The target was a GIY-YIG domain-containing protein from Flavobacterium, possibly a single domain of a longer chain, and the starting design was a 92-residue minibinder.

Target sequence: MKFYYVYILRCFDGTFYTGITNNVEARLNQHNAGLNPESYTYTRRPVNLEYIQEFTDPAQAIAFEKKFKKWSKAKKEALIKNDFDAIQALAECRNASHSKYKP

Starting design: SPKELFEVFLDFKDQGEPDAYIEILADYLEEQAEKKSKKKGKKKKKGEIKKEIKELFEDFLSSIRKELGDKAKDYDDAFSEMRSLFLKALNQ

In silico complex, binder last:
């Protein structure tokens, strides 16, 4: 079974980047390593993972990211504050419990 | 909808990471191709699955062009980049 993740990074300048990936750890490392000079995050490193949502359906992940990217910064901040403990658990455990957070 | 998926691609392109989206789209189309293949129990064919994934991708682009109508020409560079990235992802 493959997993897909919609995530928010907080950049060094305080702005947010919203992305989608099938491997959050690898993508985060790519952002911080500067592997793509054209990326929004390239000039704004280091970046920190602030939010993650897991999906098993790539179409649902894409639809969620599209909706999520339209959210205001204040809305994203509120989501991050409420989900901080969940983000920490995923970073430490790597176990997916996305069913609780799936829209 | 194909148009919604295309709009997501444009957003990722504007952020400088169109490849991240195309990897996900390729997985999605592979799942669709595998579902059709499973209906008949085909055993042998990465080449046949890959061909079907390409066909689904071209159907996807055709649906987007149809929805955009005359405006589709405004996105020719985006379609070209999308195809290039897709083929690269498919061949990995």
């Amino acid at each position: 079974m493959k997993f897909y993740y919609v995530y928010i990074l907080r950049c060094f300048d305080g702005t947010f980047y919203t992305g989608i990936t099938n491997n959050v750890e690898a993508r985060l490392n790519q952002h911080n390593a500067g592997l793509n000079p054209e990326s929004y995050t390239y000039t704004r490193r280091p970046v920190n993972l602030e939010y993650i949502q897991e999906f098993t359906d790539p179409a649902q992940a894409i639809a969620f990211e599209k909706k999520f990217k339209k959210w205001s910064k204040a809305k994203k901040e509120a989501l991050i504050k409420n989900d901080f403990d969940a983000i920490q658990a995923l970073a430490e455990c790597r176990n997916a419990s996305h069913s609780k957070y799936k829209p | 909808s194909p148009k919604e998926l295309f709009e997501v691609f444009l957003d990722f392109k504007d952020q400088g990471e169109p490849d991240a989206y195309i990897e996900i789209l390729a997985d999605y189309l592979e799942e669709q191709a595998e579902k059709k293949s499973k209906k008949k129990g085909k055993k042998k064919k990465k080449g046949e699955i890959k061909k079907e994934i390409k066909e689904l991708f071209e159907d996807f682009l055709s649906s987007i062009r149809k929805e955009l109508g005359d405006k589709a020409k405004d996105y020719d560079d985006a379609f070209s980049e999308m195809r290039s990235l897709f083929l690269k992802a498919l061949n990995q």

The site on the target combined strand residues, including Y4 and Y17 to T21, with helical residues, including R27, H31, P58, I62, E65, K66 and K69, and neighbouring loops. The binder met it with two helices and their connecting loop. All structures and binding outcomes were predictions from a computational model, not measurements. Each variant carried one change to the binder and was compared with the incumbent, the best design up to that point.

## E31F

E31F was predicted to be harmless. In the binder's second helix, E31 had hydrogen-bonded to target Y4 and rested on P58, whereas phenylalanine only grazed D57. Those contacts appeared dispensable, but with no gain the starting design stayed the incumbent.

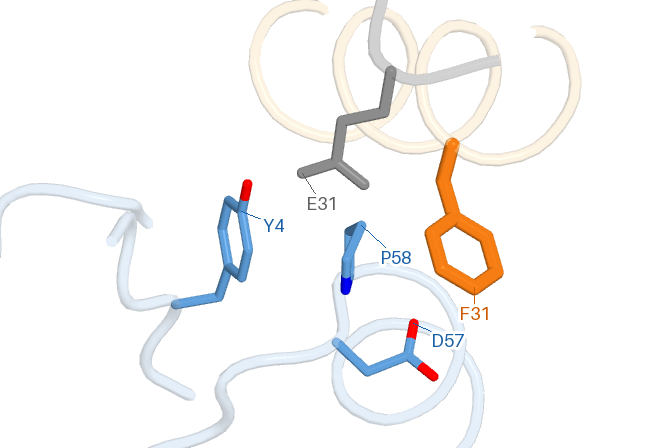
E31F beside target Y4, D57 and P58, with the old side chain gray, the new one orange and target residues blue. Only one of the repeated predictions is pictured each time, with dashes for its possible hydrogen bonds; the text goes by what most predictions agree on, which may be fewer bonds.

## Y28R

The Y28R variant scored far below the incumbent. Tyrosine, in the second helix, had lain against target P58 and A59; with arginine, the binder could not be placed reliably. A long, charged side chain probably suited this nonpolar patch poorly.

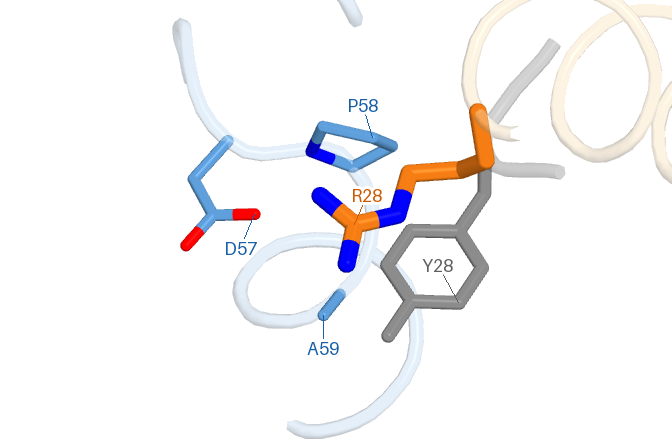
Y28R with target D57, P58 and A59.

## D27L

D27L scored level with the incumbent. Leucine gave up this second-helix position's salt bridge to target K2, kept the packing on Y4 and reached N22. The added packing may have offset the lost charge pair.

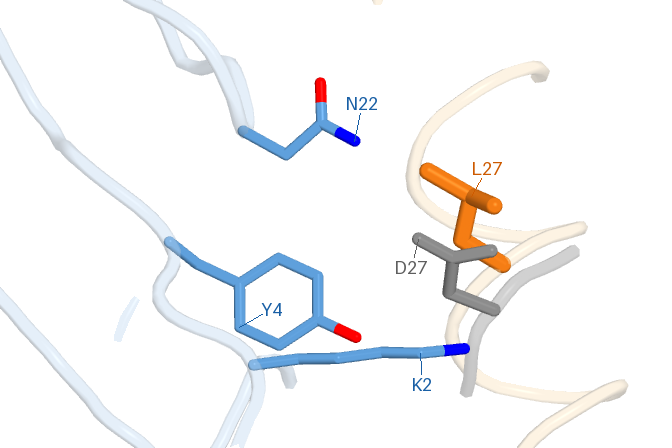
D27L near target K2, Y4 and N22.

## E23W

The model rated E23W, also in the second helix, as harmless. A salt bridge to target R27 gave way to packing on Y4, T21 and N22, while binder I24 lost touch with T21. The large ring was accommodated without net benefit.

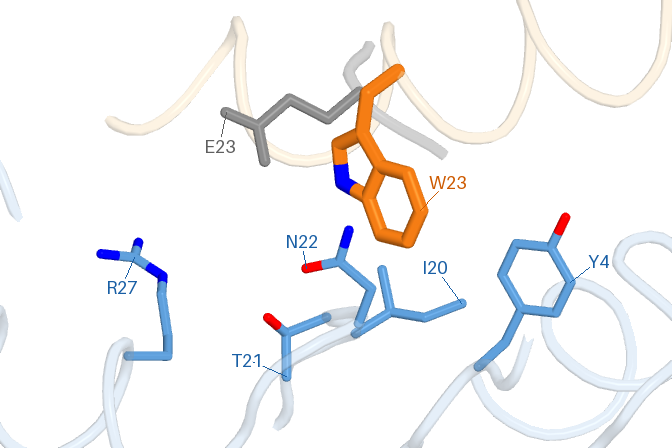
E23W among target Y4, I20, T21, N22 and R27.

## G16R

G16R, in the binder's loop, left predicted binding about the same. Glycine's backbone hydrogen bond to target N36 was replaced by arginine packing on Y17. The binder shifted, and its first helix gained polar contacts with target K66 and K69 while shedding some packing, perhaps an even trade.

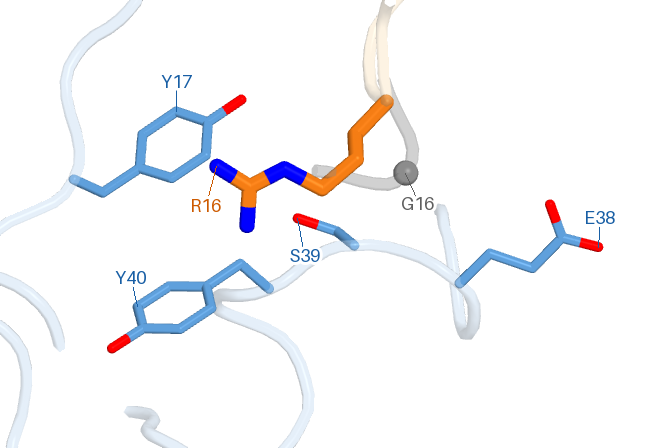
G16R with target Y17, E38, S39 and Y40.

## E30Q

E30Q was likewise predicted to be harmless. This second-helix glutamate had only brushed target K2, and glutamine made no consistent contact, suggesting that the charge contributed little.

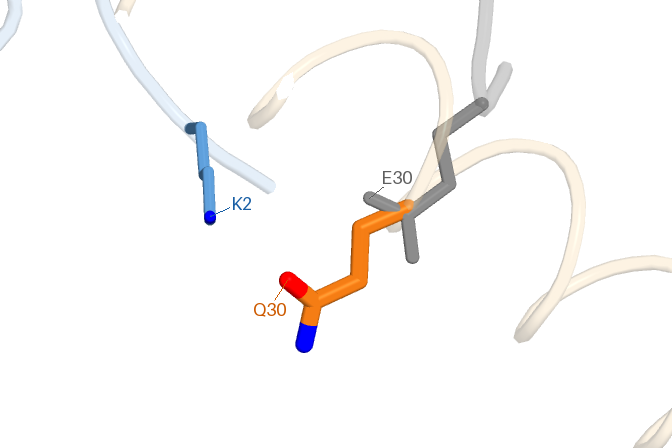
E30Q and target K2.

## Y21F

With Y21F, the design scored alongside the incumbent. Both rings packed from the second helix onto target I62, so the hydroxyl seemed unnecessary, although binder E7 and E17 lost contacts with target K66 and S39, respectively.

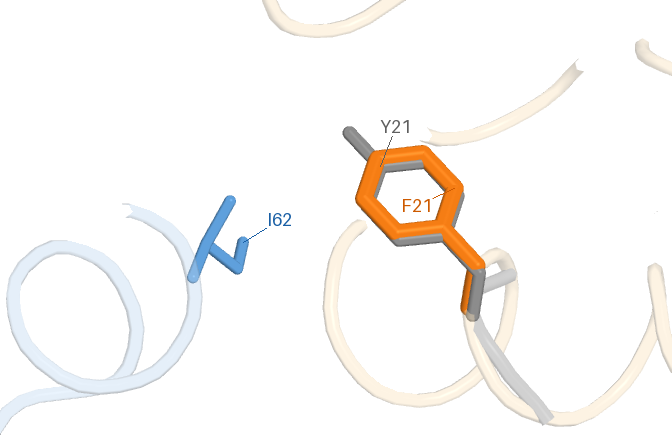
Y21F next to target I62.

## D11W

D11W was predicted to be harmful. Aspartate, in the first helix, had sat against target K69, and the tryptophan variant gave no dependable binding geometry. Added bulk or the loss of negative charge near the lysine could have been responsible.

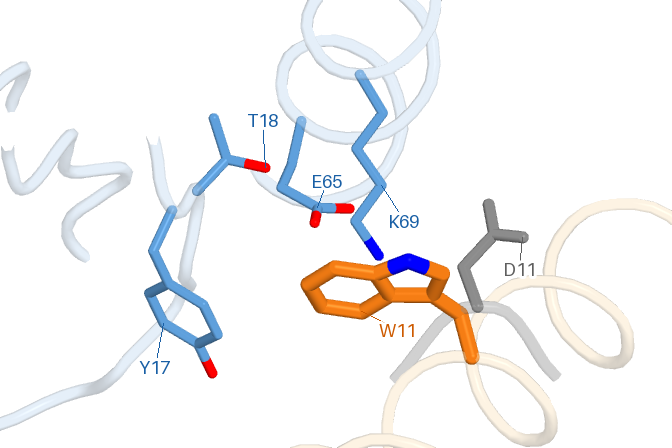
D11W with target Y17, T18, E65 and K69.

## Q15L

Q15L scored below the incumbent. Glutamine, at the end of the first helix, had packed on target Y17 and Y40 and formed a backbone-to-backbone hydrogen bond with Y40. Leucine left the complex uncertain, possibly because its branched, nonpolar side chain disturbed that arrangement.

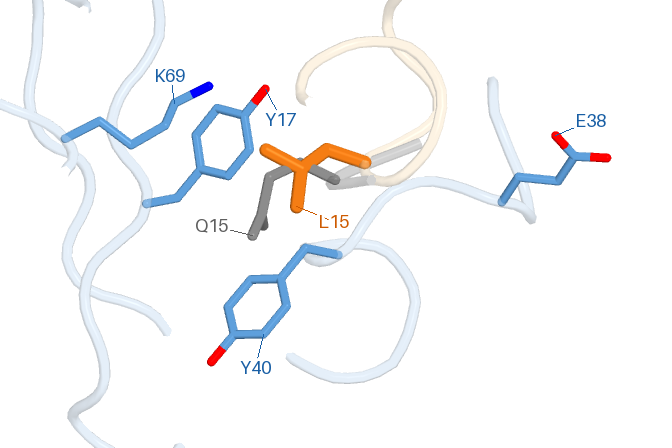
Q15L near target Y17, E38, Y40 and K69.

## D11E

D11E was predicted to be very helpful and was carried forward in a new incumbent. Yet glutamate made only glancing contact with target K69, where aspartate had packed. Elsewhere, binder E4 replaced E7 in the salt bridge to target K66, and binder E17 gained packing on target H31 while losing its hydrogen bond to S39. Binder V8 also left target I62. These exchanges did not clearly explain so large a gain.

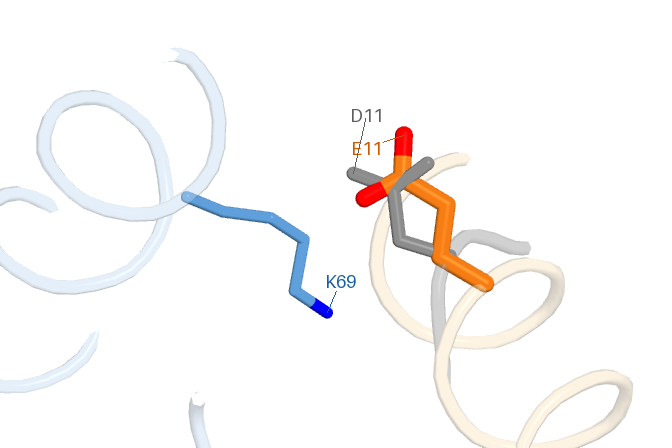
D11E beside target K69.

## Y21Q

Y21Q fell far below the new incumbent. The binder's ring on target I62 was gone, and no reliable placement emerged. Since phenylalanine had been tolerated, the position probably needed a hydrophobic surface that glutamine could not supply.

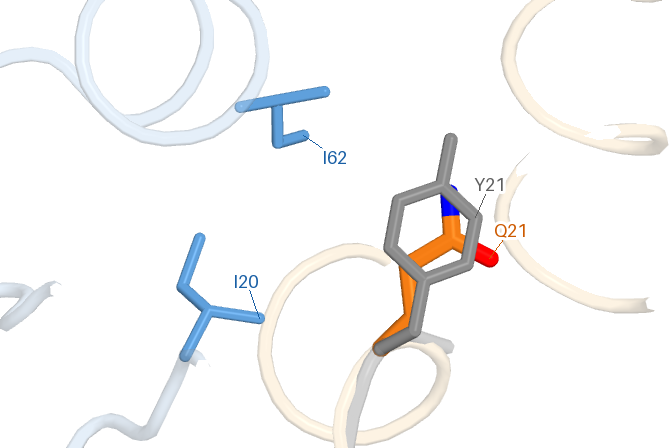
Y21Q with target I20 and I62.

## D19W

The prediction for D19W was strongly harmful. At the start of the second helix, aspartate had formed a salt bridge with target R27; tryptophan merely packed against it. Binder E17 also exchanged contact with target H31 for S39. Packing was apparently a poor substitute for this charge pair.

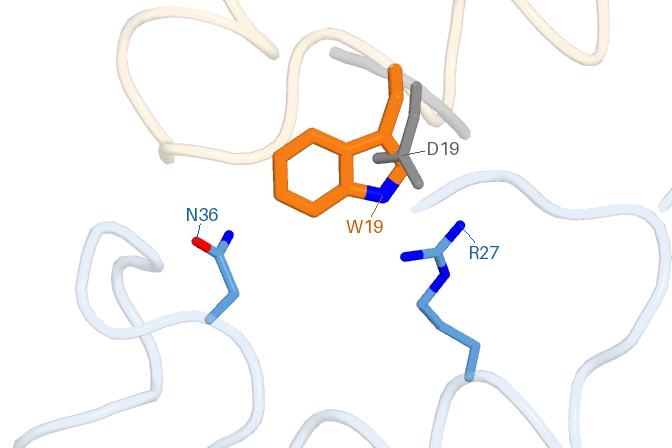
D19W near target R27 and N36.

## L5A

L5A scored below the incumbent. Leucine had reached from the first helix to target I62, but alanine made no lasting contact. Although binder V8 now touched I62, F12 lost its packing on target G19 and E65, and E4 its salt bridge to K66. Leucine may have helped seat the helix.

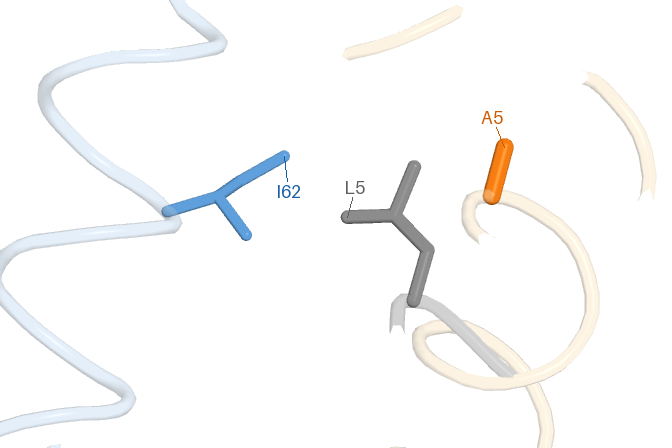
L5A and target I62.

## V8R

V8R was predicted to be very harmful. Valine, in the first helix, had packed on target K66. Arginine kept that contact, reached I62 and formed a salt bridge with E65, but brought its positive charge close to K69. That repulsion, along with lost contacts from binder F12 to target G19 and binder E17 to target R27, plausibly outweighed the gains.

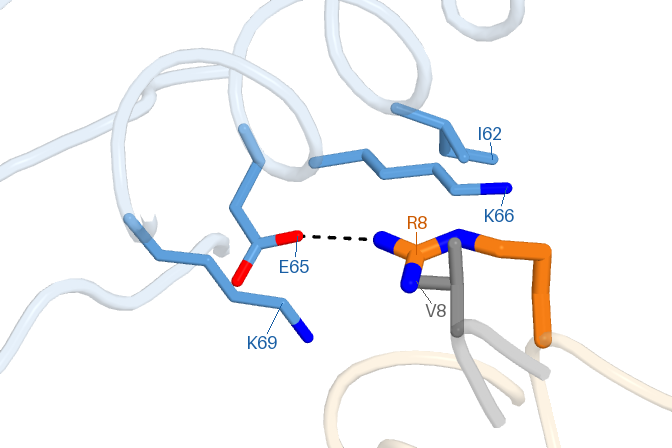
V8R among target I62, E65, K66 and K69.

## E23R

The E23R variant scored far below the incumbent. By this stage the binder's glutamate only skimmed target N22 and R27, yet arginine left no credible model of the complex. Given the earlier tolerance of tryptophan, repulsion from R27 was a likelier cause than size.

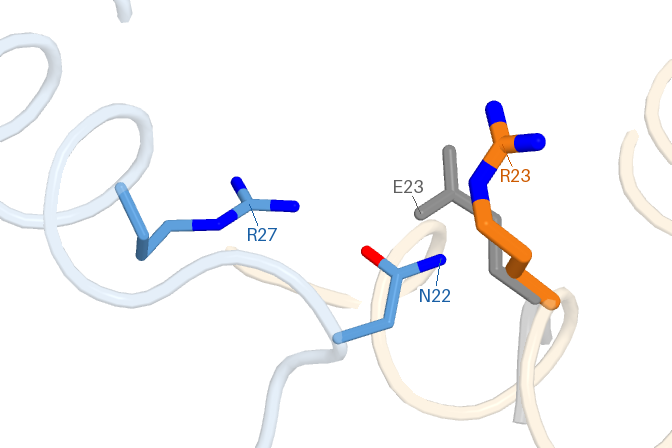
E23R with target N22 and R27.

## E17T

For E17T, the predicted harm was large. From the binder's loop, glutamate had packed against and hydrogen-bonded to target Y17 and H31, and formed a salt bridge with R27. The threonine variant could not be positioned with confidence, presumably because a short, neutral side chain could not sustain this network.

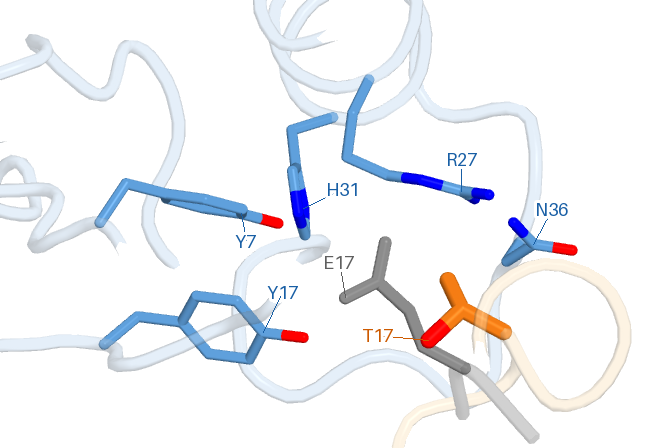
E17T with target Y7, Y17, R27, H31 and N36.

## V8Q

V8Q was predicted to be helpful and joined D11E in the incumbent. In place of valine's packing on target K66, glutamine hydrogen-bonded to E65 and the backbone of I62. Its neutral amide seemingly engaged the target helix without the charge penalty suggested for arginine.

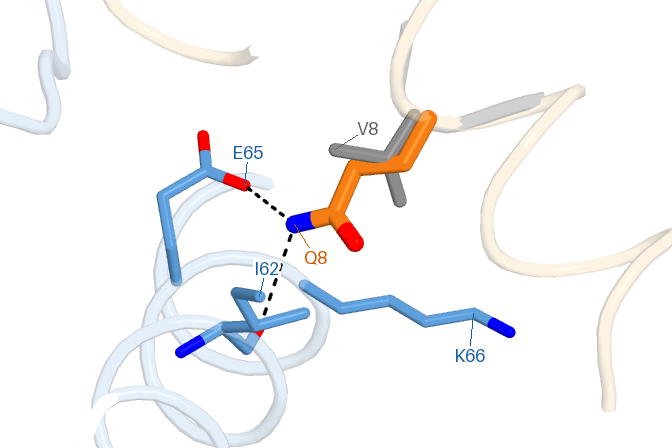
V8Q beside target I62, E65 and K66.

## Y28A

Y28A scored above the incumbent and was also kept. Alanine retained the contact with target P58 but not A59. Binder L25 gained packing on target I62, while Q15 lost a hydrogen bond to K69. A smaller nonpolar side chain may have let the second helix settle more favorably.

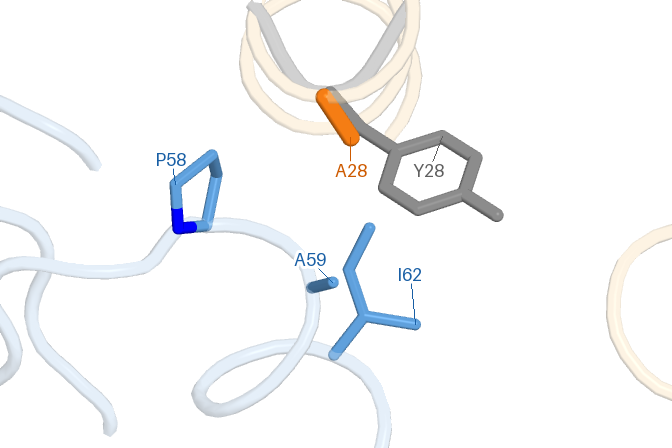
Y28A near target P58, A59 and I62.

## A28G

A28G was predicted to be very harmful and was not retained. It removed the methyl group resting on target P58, and the binder's placement became uncertain. Glycine's poor helix propensity may have compounded the lost packing.

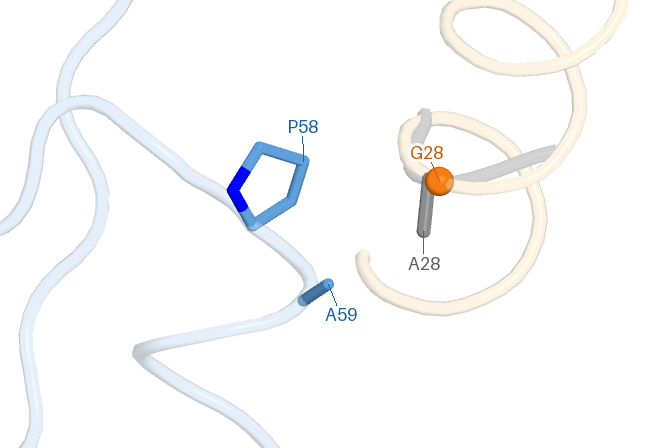
A28G, with the variant superimposed on the earlier design's pose, beside target P58 and A59.

## The resulting design

The best design combined V8Q, D11E and Y28A. It scored far above the starting design, and its interface was predicted with confidence.

Final sequence: SPKELFEQFLEFKDQGEPDAYIEILADALEEQAEKKSKKKGKKKKKGEIKKEIKELFEDFLSSIRKELGDKAKDYDDAFSEMRSLFLKALNQ

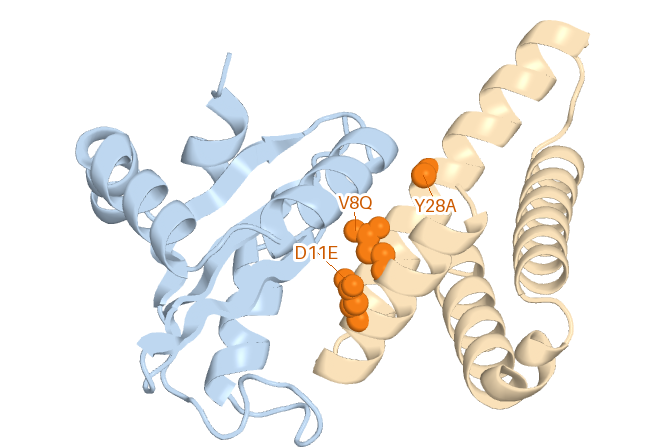
The whole final complex, with the target pale blue, the binder pale orange and side chains that differ from the start as orange spheres.

The predictions favored a nonpolar core around target I20, P58 and I62. Binder F12 and I24 packed there, although neither was varied. Position 21 preferred an aromatic ring to glutamine, position 5 leucine to alanine, and position 28 alanine to tyrosine, with arginine and glycine both strongly disfavored.

Around this core, the predictions favored acidic binder residues at 17 and 19, facing target R27, with E17 also engaging Y17 and H31. They preferred glutamine at 8 for hydrogen bonding to the target helix, glutamate at 11 near K69, and glutamine at 15 against Y17 and Y40. Binder positions 16, 27, 30 and 31 tolerated the changes tried, without gain. The features to avoid were positive charge near target R27 or K69, tryptophan at binder positions 11 and 19, and a short, neutral side chain at 17.